Interviewer: A tryptophan sits on a strand of our target, the bacterial Holliday junction resolvasome RuvABC endonuclease subunit. The target reads: MASTTLTLSAADASPPPRPNLGETSGAGAILALDLGTTTGWALQAADGLIASGTVSFRSGRYDGGGMRYLRFTNWLTELDRLSGPFAAIWFEEVRRHAGTDAAHVFGGLMATLTAWAELRGVPYSGVPVGTWKRCLCGKGNAGKGEVIDAVIANGFSPASSDEADALAILHWAVTTNGGING

The starting minibinder, 93 residues long, reads: MSESEGKYRLVVLARTKSGQVLEFVASRDGRYISIHVKPAPPLEDYEDVEDELEKRLDEIASQDPNGKRFADMLRGFLDALEVEEVLEFREEN

This is the structural model for those sequences.
């Protein structure tokens, strides 16, 4: 397959400055992710629209091992096009997994995400689970039901805990300017 | 957000080119949309109502700037997710 090669100049090799998310709340889109085979996502577009949902990167029975990561790459690219350029990507830091397969999927999605972001000069950072839970729910150990209830009280309609977690991360990122104001 | 603004919404059920069925739940003020994967319904139960949805979106867009934002947003998602047919839509309080 001949593809258009993304061109990065030597001047673009330097990392961009970290965005000041609170001072430029309308400057670009903010993406929040709860990575996994079923990934929760939430987005504030550059124009202020908020969108959320879930997306599956489950491998098909006959897929090559890289297909799920290509689908994730394509999904990120389409979402970036729709929302306006991403100014920041936030994801839940995960330190423990249910098993080896879950850890491998998380690692592969993380590698895909960070490579995608580096290629485009998009800043990205992890958020500890206690941090965004304290912001939304007032405590760092809020249960799934509490997170969902708090997200609904803020005017959203999550259909799953994965979507709710992503919305909570987005809420933290926007209201605290990525932790700079709080 | 006020209770009245948070209650009103448009719900769209659509099928993509890959056969995936998606439910779009969009607040009428154009500020929020949620997108959910749904089980595929029996095909014989639906006709494609895309033209009807587009007419409704044109009406909404003509009413105020929030309506325009809402219509542009929903069309953008339908295009990006390669929606092939619209199975149903409804407005909810």

How do they meet?

Designer: That tryptophan, W41, lies against binder I35, whose strand pairs backbone to backbone with target I50 and S52. Binder M73 and F77, on a helix, cover target L49, A51 and L82. Every structure and outcome here is a computed prediction, not a laboratory measurement.

Interviewer: Our template, the best design so far, begins as that minibinder. How would it fare with S62->K/N93->Q?

Designer: Likely on par. Neither the binder's helix position 62 nor its last residue holds a steady target contact, before or after.

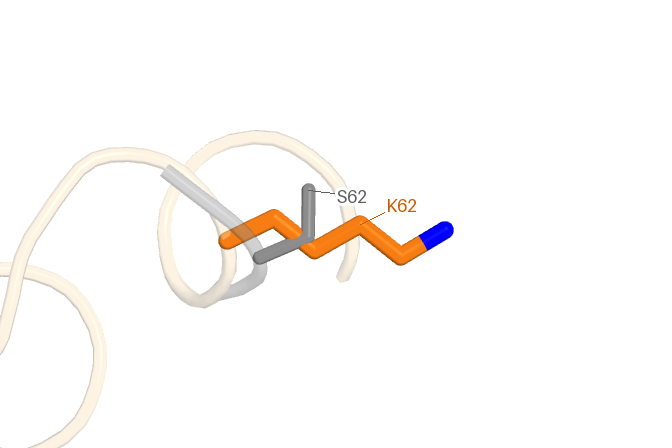
S62->K, with no target residue near enough to draw; close-ups show old side chains gray, new ones orange and target residues blue. These views use one predicted model apiece and draw its polar contacts as dashes; the text counts only contacts that most of the models share.

Interviewer: Is R69->K/F77->Y affinity-enhancing, reducing or neutral?

Designer: Neutral, as predicted. The pose shifts, and binder position 69 loses its faint contact with target D47. At 77, packing on target A51 and L82 gives way to a hydrogen bond with S83, possibly an even trade.

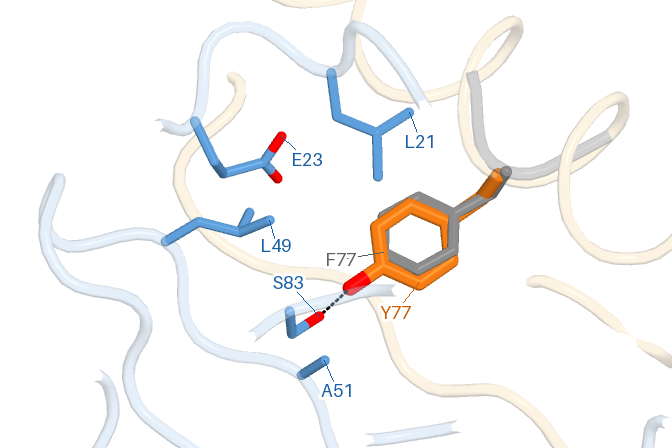
F77->Y with target L21, E23, L49, A51 and S83.

Interviewer: Does Y32->F/I33->L weaken or strengthen binding?

Designer: It weakens predicted binding. In the template, binder Y32 rests on target I50 and F156 and hydrogen-bonds to S52 and the S157 backbone, while binder I33 pairs with the target strand. The variant has no reliable pose, so its contacts are unknown.

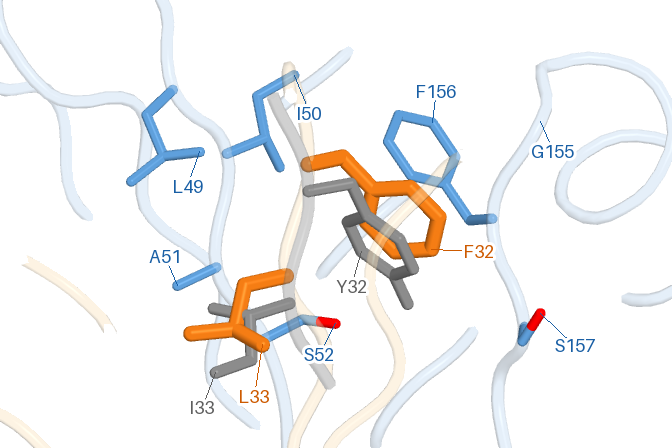
Y32->F/I33->L with target I50, A51, S52, F156 and S157.

Interviewer: Would Y32->F/I35->V strengthen the grip?

Designer: No, the modelled grip weakens, again without a trustworthy pose. Both variants remove the tyrosine hydroxyl, making it a suspect, but neither isolates it. Valine also offers target W41 less surface than isoleucine does.

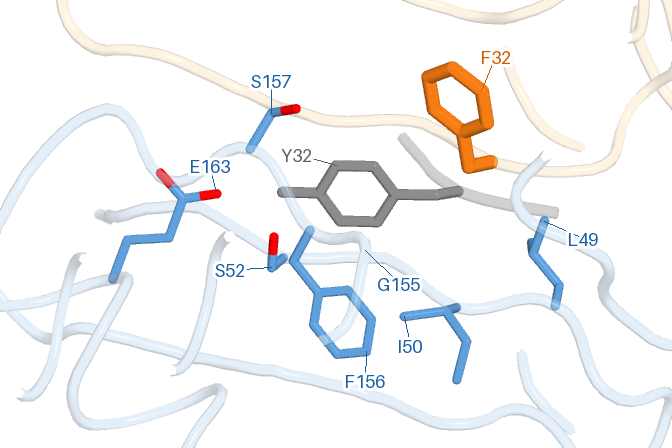
Y32->F with target I50, S52, F156, S157 and E163.

Interviewer: How would D48->N compare with the template?

Designer: Likely level. It removes a charge from a binder loop that has no lasting hold on the target either way.

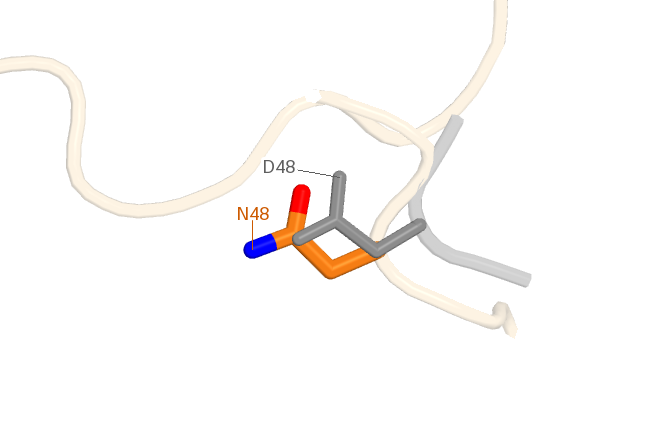
D48->N, with no target residue in drawing range.

Interviewer: How do you classify Y8->N/R90->E?

Designer: As affinity-enhancing in the prediction, so it becomes the template. Both are binder strand positions without steady target contacts, old or new. Elsewhere, binder Q20 gains packing on target S56 and a hydrogen bond to its backbone, and the backbone of binder V37 bonds to target T54. The effect seems indirect, and neither swap can be credited alone.

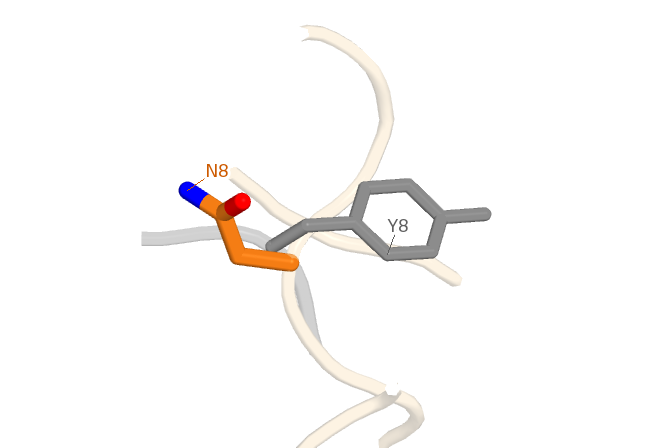
Y8->N, with no target residue close enough to show.

Interviewer: Does N66->V weaken or strengthen binding?

Designer: Neither; predicted binding is steady. Polar or nonpolar, this binder helix residue makes no regular contact with the target.

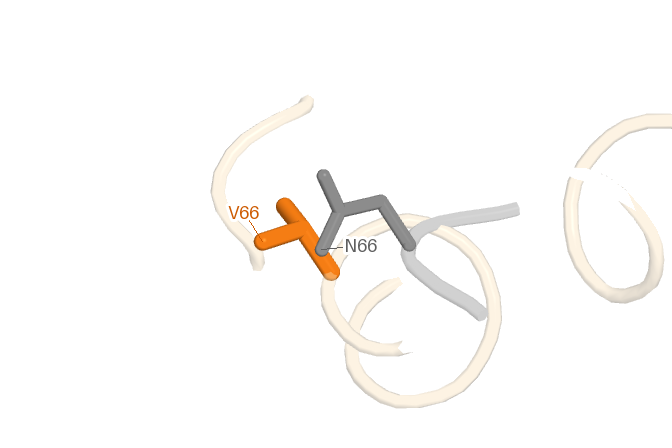
N66->V, with no target residue drawn nearby.

Interviewer: Would F89->L tighten the grip?

Designer: No, it is predicted to loosen it greatly. Neither residue at this binder strand position engages the target, yet the pose moves. Binder F77 leaves target L49 for W41, while binder R69 gains L49 and a salt bridge to target D47. Perhaps the larger ring supports the binder's own fold, but the contacts don't settle that.

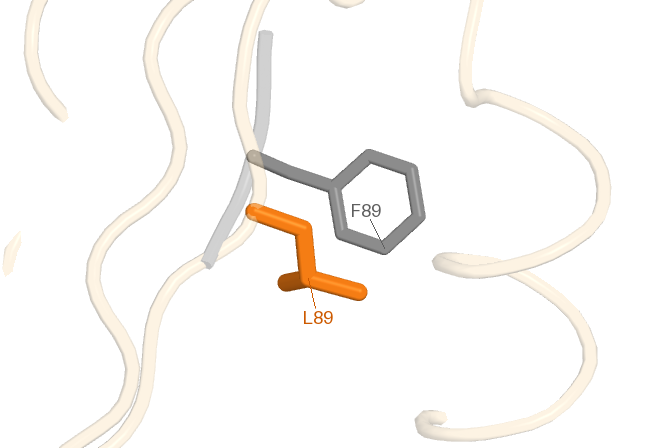
F89->L, with no target residue within drawing distance.

Interviewer: How would D48->N fare on the current template?

Designer: Likely on par again. Position 48 still has no stable contact. Binder D29 gains a salt bridge to target R18, and binder Y32 meets target P19, without evident benefit.

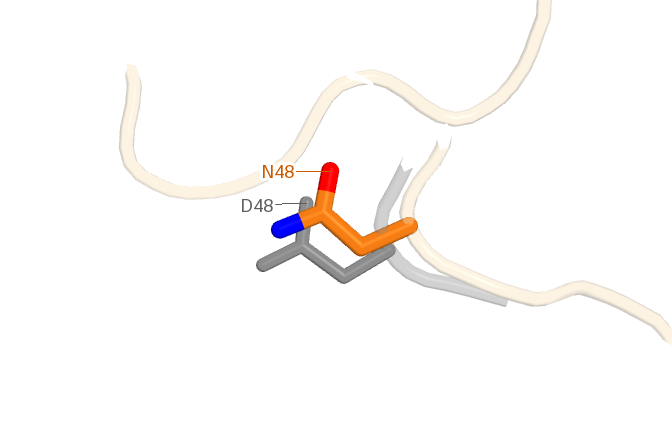
D48->N, with no target residue near enough to appear.

Interviewer: Which category fits F89->L/N93->Q?

Designer: Strongly affinity-reducing, by the prediction. Neither position holds the target before or after. The pose shifts, binder F77 again loses target L49, and binder R69 again bridges to target D47. Since F89->L does much the same alone, it is the probable cause.

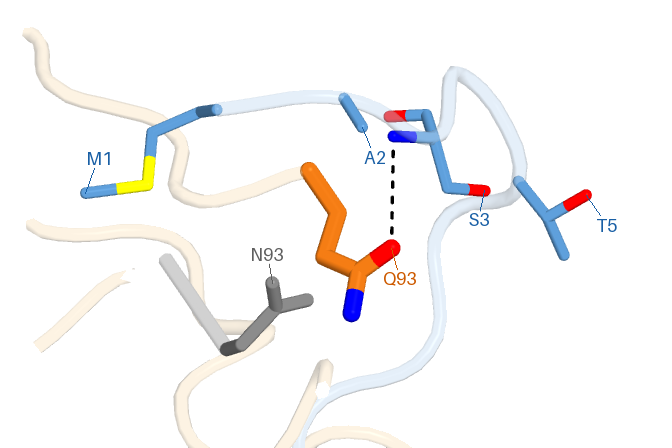
N93->Q with target M1, A2, S3 and T5.

Interviewer: Does I35->Y strengthen or weaken binding?

Designer: It sharply weakens computed binding. The tyrosine keeps isoleucine's packing on target W41 and backbone pairing with S52 and T54, and adds a hydrogen bond to W75. But binder Q20 loses target S56, and binder S34 loses its bond to target E163. I infer that the bulky ring disturbs the fit along the strand.

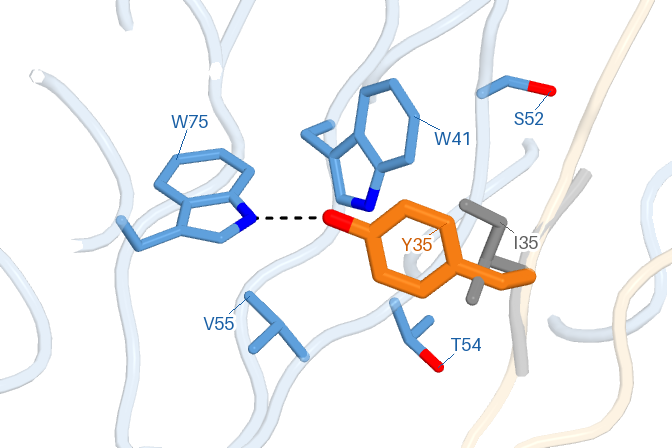
I35->Y with target W41, S52, T54, V55 and W75.

Interviewer: Would Q20->M improve the grip?

Designer: No, the expected grip is weaker. Glutamine on this binder strand bonds to the backbone of target S56, whereas methionine lacks the amide and finds no steady partner. The pose shifts, and binder V37 loses target T54 and V55, suggesting that the amide helps secure this end of the interface.

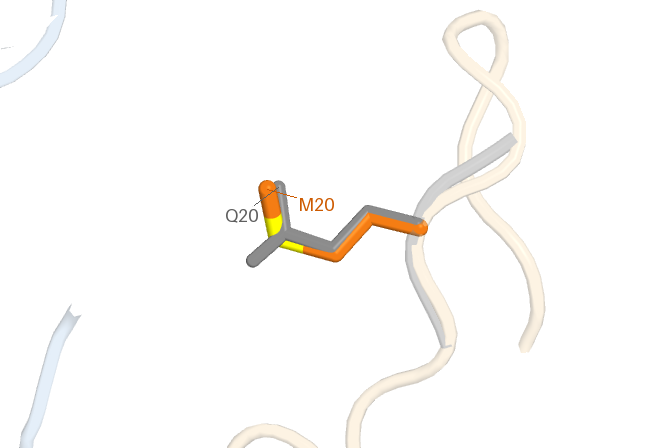
Q20->M, with no target residue close enough to draw.

Interviewer: With D29->E, how would the binder compare?

Designer: Likely far better, and it becomes the template. On this binder strand, aspartate has no steady contact and the longer glutamate only grazes target R18, too little to explain the gain. The pose shifts: binder S18 bonds to target R71, binder Q20 moves from target S56 to the R58 backbone, and binder I33 settles on target L49. Binder S34 gives up target E163. The benefit may lie in this reseating.

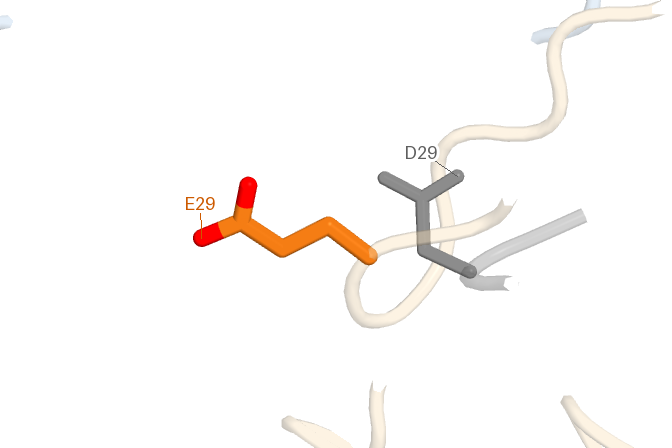
D29->E, with no target residue in range to show.

Interviewer: Is Q20->N enhancing, reducing or neutral?

Designer: Neutral for predicted affinity. The shorter amide loses the bond to target R58 and only brushes G60, R61, D63 and R71. That bond appears dispensable in this pose, though staying polar beside this loop may matter.

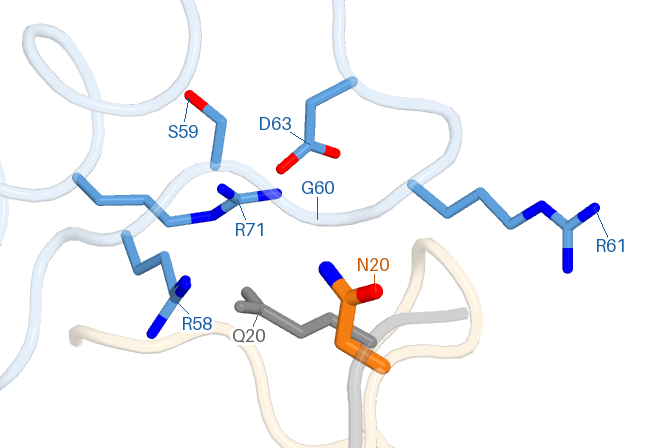
Q20->N with target R58, G60, R61, D63 and R71.

Interviewer: Does L81->Y weaken or strengthen binding?

Designer: Neither, in the prediction. Leucine on the binder helix lightly touches target V55, F57 and R71. Tyrosine leans on R71 and bonds to the S56 backbone, but these firmer contacts bring no clear gain.

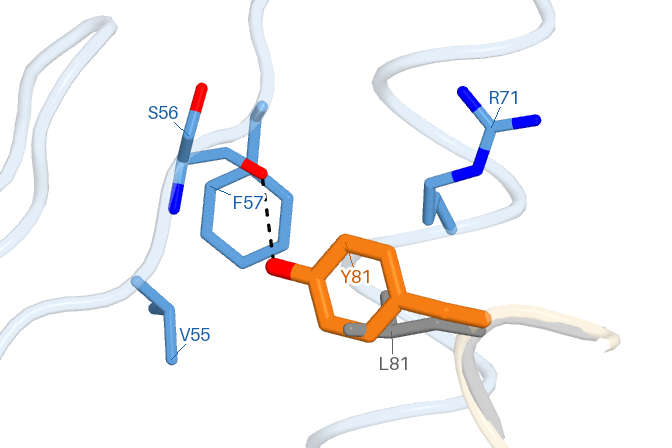
L81->Y with target V55, S56, F57 and R71.

Interviewer: Which design is best overall?

Designer: The one carrying Y8->N/D29->E/R90->E, predicted to be far better than the start, with a confidently modelled interface. It reads: MSESEGKNRLVVLARTKSGQVLEFVASREGRYISIHVKPAPPLEDYEDVEDELEKRLDEIASQDPNGKRFADMLRGFLDALEVEEVLEFEEEN

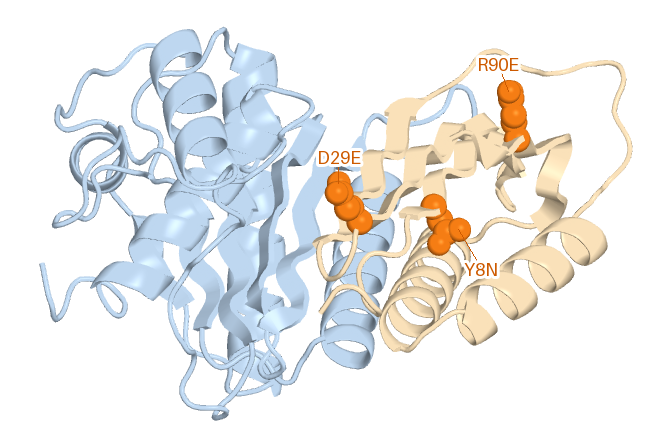
The final complex, target pale blue and binder pale orange, with side chains that differ from the start as orange spheres.

Interviewer: What does this target want from a binder?

Designer: The predictions favor a paired strand, with binder R31, I33, I35 and V37 bonding backbone to backbone along target I50 to S56. They favor compact, branched nonpolar side chains at binder 33, 35 and 37, tyrosine at 32 over target I50, and histidine at 36 bonding to target T54 and E163. On the binder helix, M73 covers target A51, and aromatic F77 meets target W41, V55, W75 and L79.

The rim is polar: binder E5 and R69 form salt bridges with target R18 and D47, and binder S18 bonds to target R71, though none is tested alone. An amide suits binder position 20. Glutamate at 29 and the N8/E90 pair are favored too, apparently indirectly.

The predictions argue against tyrosine at binder 35, methionine at 20, leucine at 89, and Y32->F combined with either I33->L or I35->V. An added hydrogen bond or salt bridge is no guarantee of gain, and a residue that never grips the target can still matter greatly.